# Designing a minibinder against YqfC

Our target was the sporulation protein YqfC from Eubacterium.

Target sequence: MFNVDNEYDIPRDVINNECLCQITGRREVIVENYKRIKNISEEEIEVICKKYNIRVMGEKLIISYYNSDTMVIGGCVNEVLFC

Starting binder: QKDKEAQLDEAQKIFPERLNQVIESAGGKTKGMSAREVRRILKRLSSSARAEIKSILRAFQKAFSAIESQ

Here is the predicted structure of the unmutated complex.
């Protein structure tokens, strides 16, 4: 039995102020706590976080799932930039 | 410019509701769950439910890209 109040026991102030990225190989990026979607294309997906943007660049990028604050990006990932 | 941003914001909000409705109609749970947890649930849904979800996601990507390229 496990307490799941937040994912991975990350402090609340980090969750509220930062986007979180999980990069799995070159196949998937999960971005958490984003505010708005800025751009979607097969070569670039960019989201707006509180203090910066996250730009995922690659080839044949596709959104596998998303909600208001989290996006799962698949395809071939070449770069993840904090900009 | 302002009209474009409003269209993008609306698209971003409407499609997640459609996704969640399909998932829940197929027996999945979305309330209080992370996108990671929902992704795991998606693998257990019927192939017809998963196909409908994929179709909604493709429609979102097309709609968003079309607005951006105006």
């Amino acid at each position: 039995m496990f307490n799941v109040d937040n994912e991975y026991d990350i402090p609340r102030d980090v969750i509220n102020n930062e986007c979180l990225c999980q990069i799995t190989g070159r196949r998937e990026v999960i971005v958490e706590n984003y505010k708005r979607i800025k751009n979607i294309s097969e070569e670039e997906i960019e989201v707006i976080c509180k203090k910066y943007n996250i730009r995922v660049m690659g080839e044949k990028l596709i959104i596998s799932y998303y909600n208001s604050d989290t996006m799962v990006i698949g395809g071939c990932v070449n770069e993840v930039l904090f900009c | 410019q302002k009209d474009k941003e409003a269209q993008l914001d609306e698209a971003q909000k409407i499609f997640p509701e459609r996704l969640n409705q399909v998932i829940e109609s197929a027996g999945g749970k979305t309330k209080g769950m992370s996108a990671r947890e929902v992704r795991r649930i998606l693998k257990r849904l019927s192939s017809s439910a998963r196909a409908e979800i994929k179709s909604i996601l493709r429609a979102f990507q097309k709609a968003f890209s079309a607005i951006e390229s105006q």

Every structure and every effect on binding here came from a model's prediction, and none was measured.

## 1. Gln12Arg + Ser34Gly + Arg36Leu + Leu57Tyr

Per the model, Gln12Arg + Ser34Gly + Arg36Leu + Leu57Tyr probably lowered affinity sharply, so we kept the starting design as the parent, our best so far. In that parent, Gln12 hydrogen-bonded to the backbone of target Ile37, binder Arg36 paired with target Glu32, and binder Leu57 lay along target Ile63 to Tyr66. The mutant could not be placed reliably, and we could blame no single substitution.

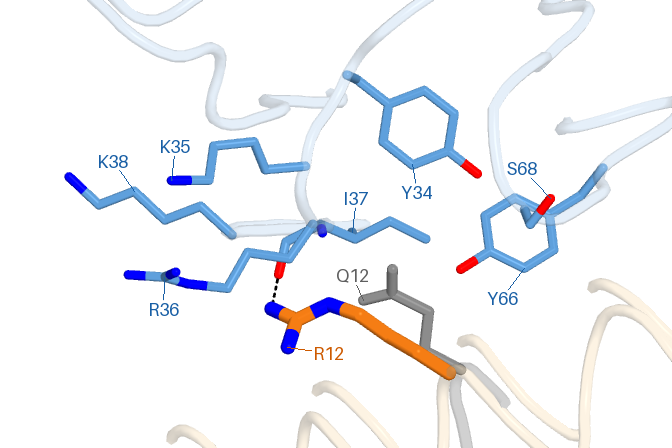
Gln12Arg near target Arg36, Ile37 and Tyr66, with the old side chain gray, the new one orange and target residues blue. These views use one predicted model apiece and draw its polar contacts as dashes; the text goes by what most predictions agree on, which may be fewer bonds.

## 2. Leu19Val + Val38Ile

Leu19Val + Val38Ile versus the parent: weaker predicted binding, so we dropped it. Both original side chains rested against target Tyr65, with binder Leu19 also reaching target Tyr66. The substitutions looked conservative, yet no dependable complex emerged, suggesting that shape mattered here as well as hydrophobicity.

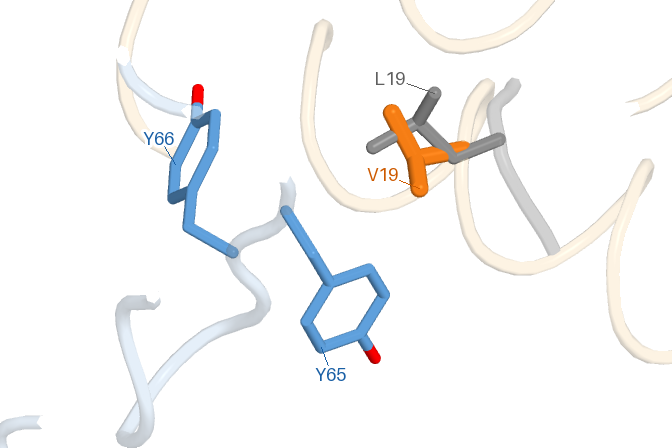
Leu19Val beside target Tyr65 and Tyr66.

## 3. Ala59Glu + Glu68Gln

We computed Ala59Glu + Glu68Gln against the parent; the outcome was positive for binding, and both were carried forward. Binder Glu68 had only grazed target Lys38, whereas Gln68 hydrogen-bonded to that residue's backbone and to target Asn39. An amide can donate hydrogen bonds where a carboxylate cannot, which may have helped. Binder position 59 stayed off the interface, though we could not exclude a contribution.

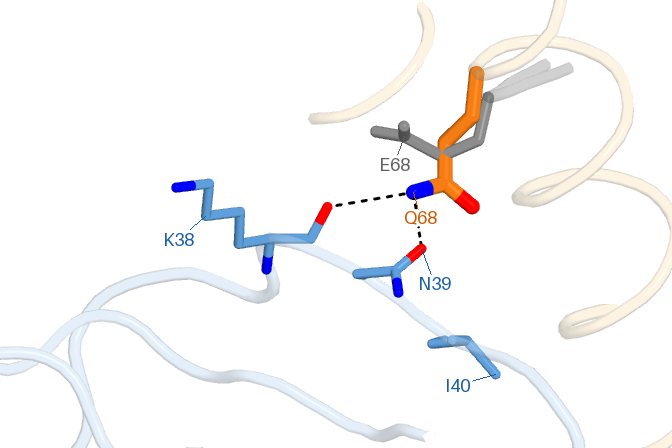
Glu68Gln with target Lys38, Asn39 and Ile40.

## 4. Phe15Val + Phe60His

Phe15Val + Phe60His was predicted to render the binder far less potent at binding, and the parent stood. Binder Phe60 had nestled among target Ile37, Ile40, Ile63 and Tyr66, and binder Phe15 met the same tyrosine. A polar histidine plausibly suited that greasy patch poorly, but with paired substitutions and no trustworthy pose, this remained an inference.

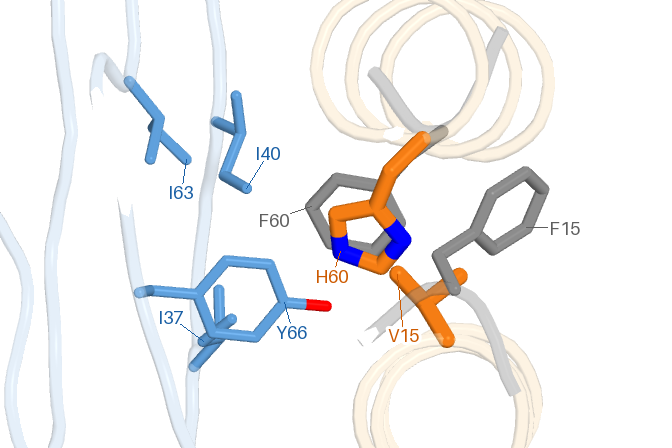
Phe60His and Phe15Val with target Ile37, Ile40, Ile63 and Tyr66.

## 5. Gln12Val

In this binder, Gln12Val greatly boosted predicted binding and gave us a new parent. Valine gave up glutamine's contact with target Arg36 and its hydrogen bond to target Ile37, while still leaning on that isoleucine and keeping a backbone hydrogen bond to target Tyr66. Why should losing contacts help? The contacts alone did not say, but a nonpolar side chain may have been cheaper to bury there.

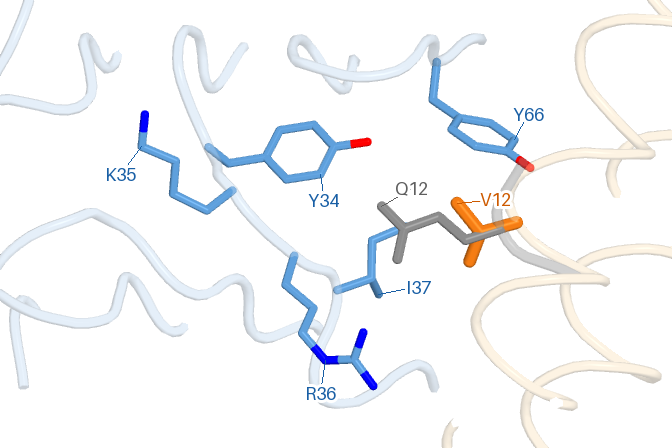
Gln12Val near target Arg36, Ile37 and Tyr66.

## 6. Pro16Glu + Ser65Ile

Introduced into the binder, Pro16Glu + Ser65Ile improved the computed affinity, and we kept both. Binder Pro16 had touched only target Tyr66. Glu16 spanned target Tyr66 to Ser68 and hydrogen-bonded at both ends, to the tyrosine through its own backbone. Binder Ile65 traded serine's hydrogen bond to the backbone of target Ile40 for packing against target Ile40 and Ser41. Either gain might have outweighed the losses elsewhere, which included contacts with target Tyr65.

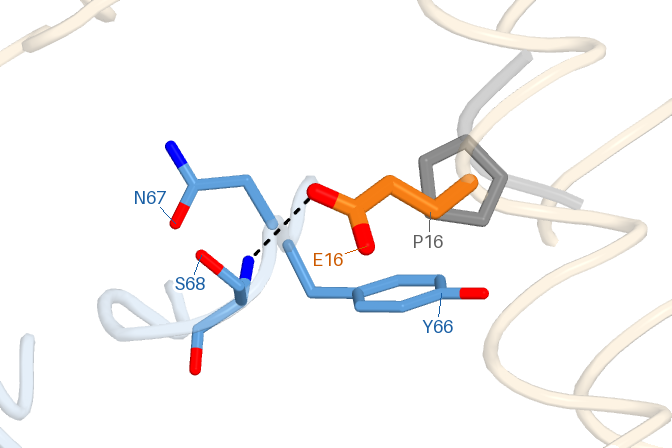
Pro16Glu alongside target Tyr66, Asn67 and Ser68.

## 7. Leu19Phe + Val38Leu

Leu19Phe + Val38Leu versus the parent: much weaker in the prediction, and discarded. Binder position 19 switched from target Tyr66 to Tyr65, while binder position 38 left Tyr65 and merely brushed target Asn67. The larger side chains may have upset a close fit around the tyrosines.

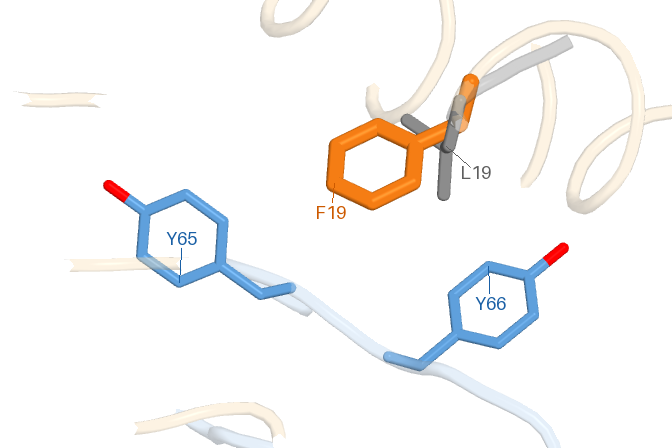
Leu19Phe beside target Tyr65 and Tyr66.

## 8. Ala26Glu + Gly28Ala + Met33Lys + Ala63Glu

Computed against the parent, Ala26Glu + Gly28Ala + Met33Lys + Ala63Glu came out positive for binding and became the new parent. None of the new side chains held on to the target, and binder Met33 had only skimmed target Asn67. Elsewhere, binder Thr30 gained a hydrogen bond to target Tyr65, while binder Val12 and Ile23 lost packing. The contacts offered no clear explanation; the effect may have been indirect.

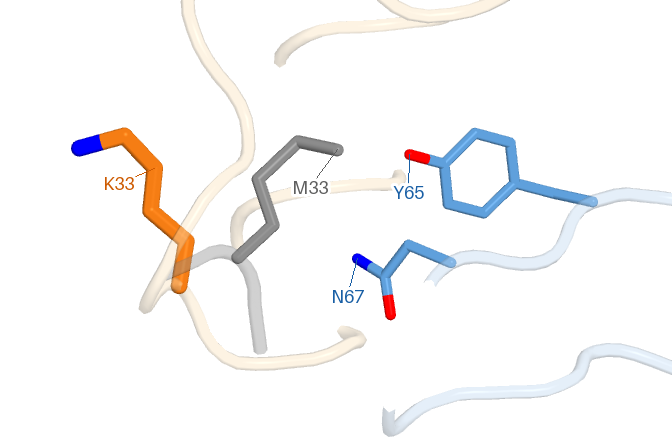
Met33Lys with target Tyr65 and Asn67.

## 9. Leu19Asn + Leu57Phe

Per the model, Leu19Asn + Leu57Phe probably cut affinity severely, so the parent stayed. Binder Asn19 scarcely reached target Tyr66, where leucine had packed. Binder position 57 moved from target Tyr65 and Tyr66 to Ile63, which binder Phe60 no longer touched. Stripping hydrophobic cover from the tyrosines was a likely cost.

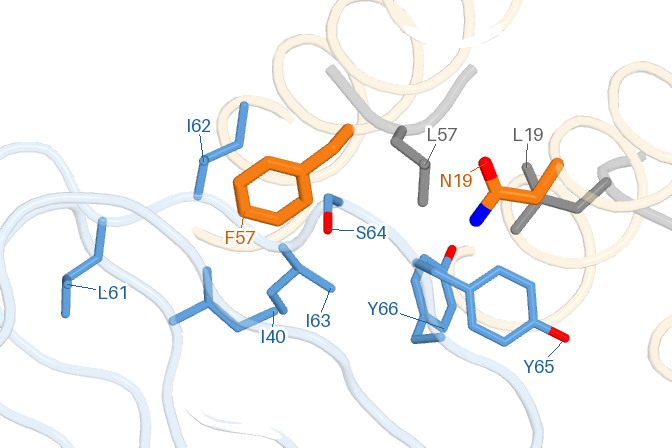
Leu57Phe and Leu19Asn with target Ile63, Tyr65 and Tyr66.

## 10. Phe15Leu + Leu19Phe

Phe15Leu + Leu19Phe was predicted to leave the binder far less potent at binding, and we set it aside. In the parent, Leu19 pressed on target Tyr66, which Phe15 hardly reached. The mutant gave no reliable arrangement to inspect, but once again a loss accompanied the replacement of Leu19.

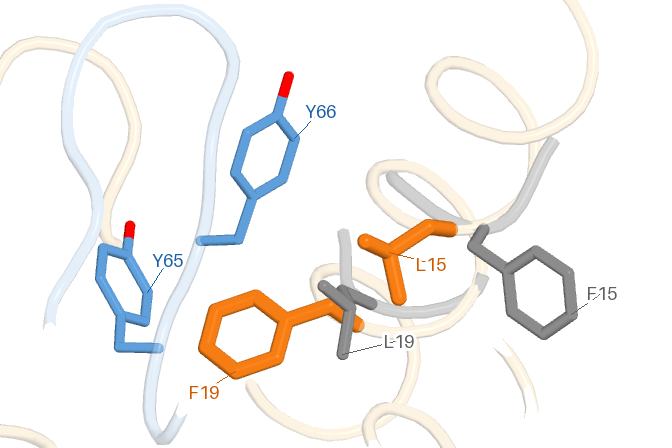
Leu19Phe and Phe15Leu near target Tyr65 and Tyr66.

## 11. Phe15Trp + Arg36His

In this binder, Phe15Trp + Arg36His did not appreciably alter modelled binding, and the parent remained. Tryptophan, like phenylalanine, only grazed target Tyr66. Binder Arg36 had by now lost its starting contacts, and histidine made no lasting ones, so both positions appeared peripheral.

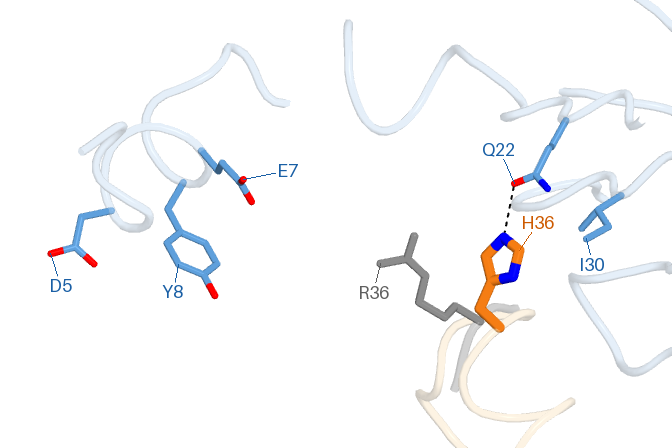
Binder Arg36His with target residues including Gln22 and Ile30.

## 12. Glu5Trp + Phe64Tyr

Introduced together, Glu5Trp + Phe64Tyr roughly conserved the predicted affinity and were not retained. Binder position 5 went from brushing target Arg36 to resting on target Lys38. Binder Tyr64 kept the ring against target Ile37 and Ile40 and added a hydrogen bond to the Ile37 backbone, but left target Asn39. With binder Phe60 also slipping off Ile37, gains and losses may have cancelled.

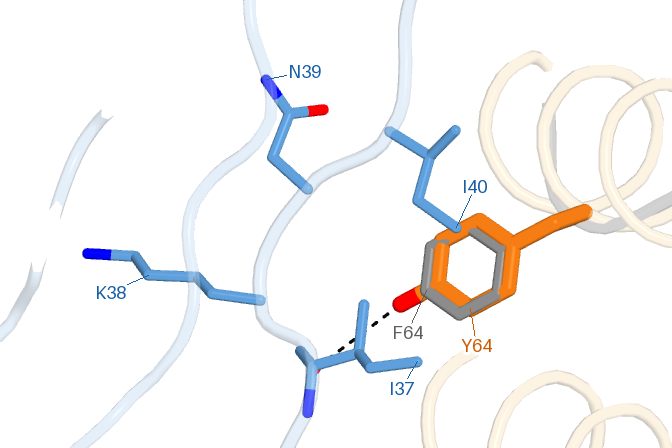
Phe64Tyr beside target Ile37 through Ile40.

## 13. Arg39Lys + Phe64Met

Arg39Lys + Phe64Met versus the parent: about equivalent by computation, so we kept the parent. Lysine preserved the positive charge and the salt bridge to target Glu28. Methionine held target Ile40 but let go of target Ile37 and Asn39, suggesting that binder position 64 could manage without an aromatic ring.

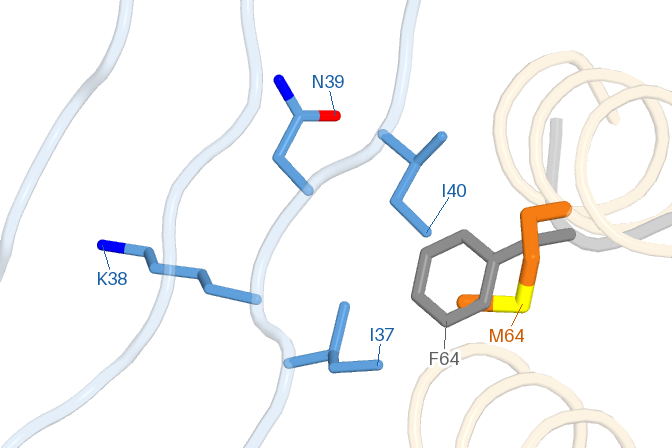
Phe64Met beside target Ile37 through Ile40.

## 14. Arg39Lys + Lys43Ala + Phe60Leu + Phe64Met

We computed Arg39Lys + Lys43Ala + Phe60Leu + Phe64Met against the parent; the outcome was strongly negative for binding, and we rejected it. Only Lys43Ala and Phe60Leu separated this mutant from the previous one. Binder position 43 had no stable target contact before or after, whereas Leu60 kept target Tyr66 but lost target Ile37, Ile40 and Ile63. That made Phe60Leu the likelier cause, perhaps aggravated by losing the neighboring ring at position 64.

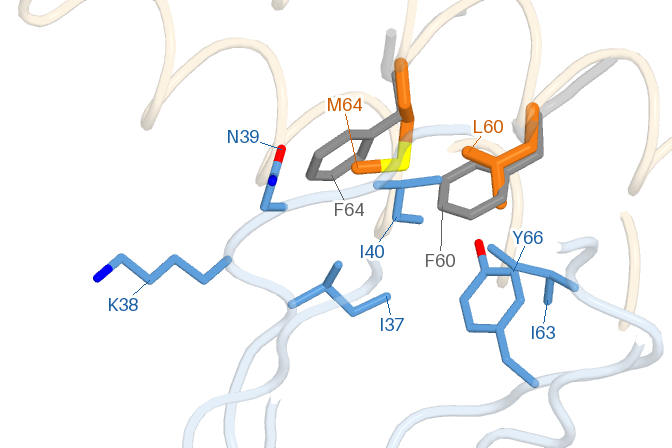
Phe60Leu and Phe64Met with target Ile37, Ile40, Ile63 and Tyr66.

## 15. Glu5Asp

Per the model, Glu5Asp probably did not alter affinity, and it was not carried forward. The shorter aspartate formed a salt bridge with target Arg36, which glutamate had hardly touched. Pairing charges costs them some hydration, which may be why the new bridge brought no clear benefit.

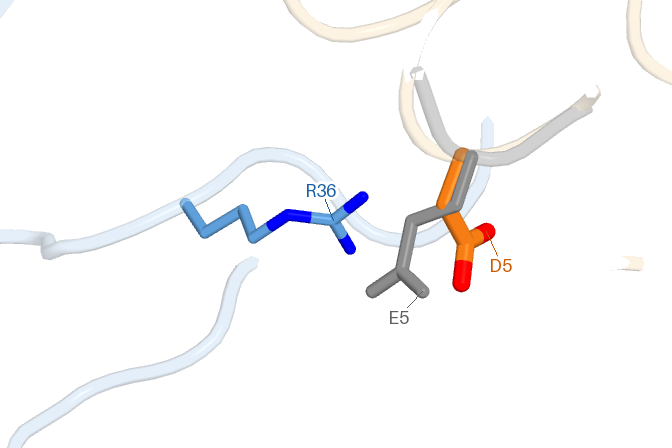
Glu5Asp next to target Arg36.

## 16. Phe15Met + Ile65Ser

In this binder, Phe15Met + Ile65Ser greatly reduced predicted binding, leaving the parent in place. Methionine settled more firmly on target Tyr66, but binder Val12 and Glu16 lost their backbone hydrogen bonds to it. Binder Ser65 recovered its hydrogen bond to the backbone of target Ile40 and surrendered packing on target Ile40 and Ser41. Either loss could have mattered.

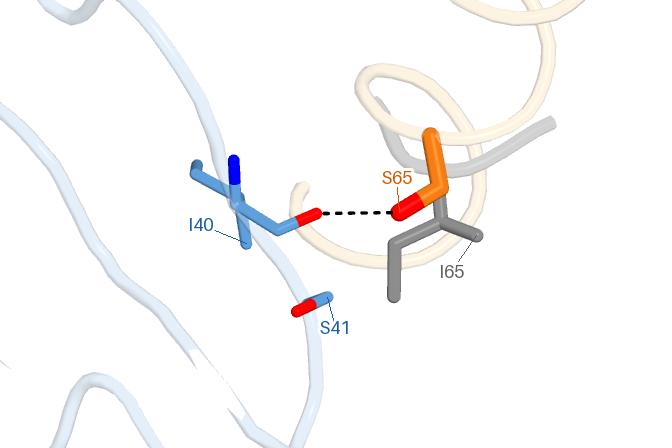
Ile65Ser with target Ile40 and Ser41.

## 17. Ala35Ser

Introduced into the binder, Ala35Ser left the computed affinity essentially conserved, so alanine stayed. Serine kept alanine's contacts with target Ile30 and Glu32 and added a hydrogen bond to that glutamate. The new bond may simply have replaced one with water.

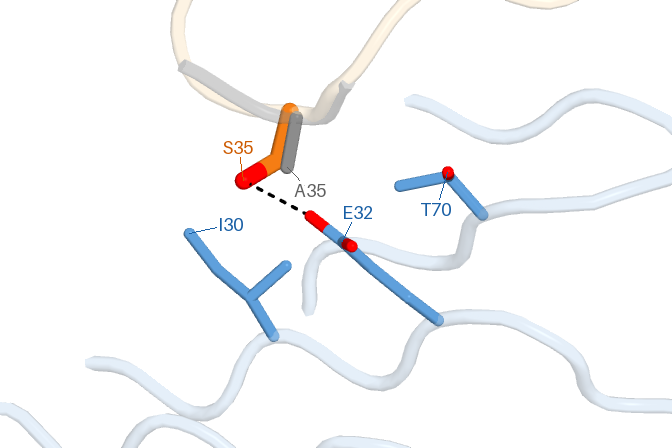
Ala35Ser near target Ile30, Glu32 and Thr70.

## 18. Val12Phe + Leu57Thr

Val12Phe + Leu57Thr was predicted to render the binder about equally potent at binding, and the parent held. Binder Phe12 spread beyond valine's reach, over target Tyr34, Ile37, Tyr66 and Ser68. Binder Thr57 left target Tyr65 and Tyr66 for target Ser64 and a hydrogen bond to the backbone of target Ile63. One substitution may have offset the other, or both may have been neutral.

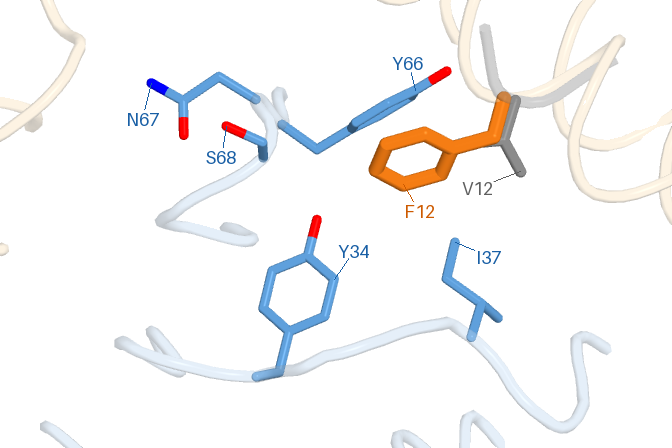
Val12Phe among target Tyr34, Ile37, Tyr66 and Ser68.

## What the target wanted

The best design was mutant 8, predicted to bind far better than the start. It carried Gln12Val + Pro16Glu + Ala26Glu + Gly28Ala + Met33Lys + Ala59Glu + Ala63Glu + Ser65Ile + Glu68Gln.

Final binder: QKDKEAQLDEAVKIFEERLNQVIESEGAKTKGKSAREVRRILKRLSSSARAEIKSILREFQKEFIAIQSQ

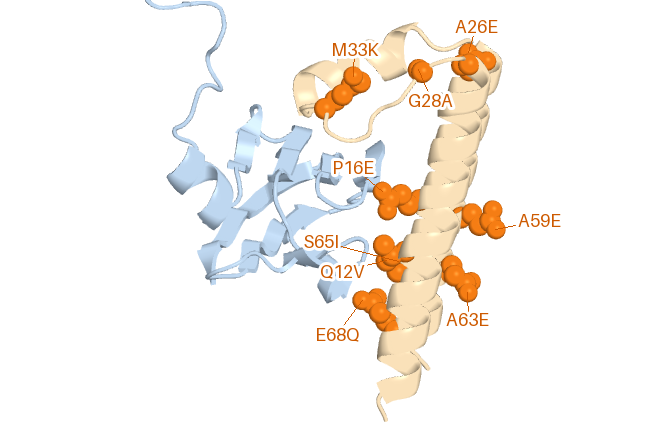
The final complex, with the target pale blue, the binder pale orange and side chains that differ from the start as orange spheres.

So what did the predictions favor? Above all, they favored well-fitted hydrophobic cover on the target's strands. Binder Phe60 bridged target Ile37, Ile40, Ile63 and Tyr66, supported by binder Ile65 and by phenylalanine, tyrosine or methionine at position 64. Binder Leu19, Val38, Leu42 and Leu57 covered target Tyr65 and Tyr66.

Around that core, they favored valine over glutamine at binder position 12, the only gain we isolated, and backbone hydrogen bonds from binder Val12 and Glu16 to target Tyr66. Binder Gln68 offered an amide to the target backbone, and either arginine or lysine at binder position 39 paired with target Glu28.

Extra polar contacts at binder positions 5 and 35 bought no clear predicted gain. The substitutions to avoid, though tested only in combinations, appeared to be those that replaced binder Leu19 or Phe60, enlarged Val38, put an aromatic ring at position 57, or returned position 65 to serine.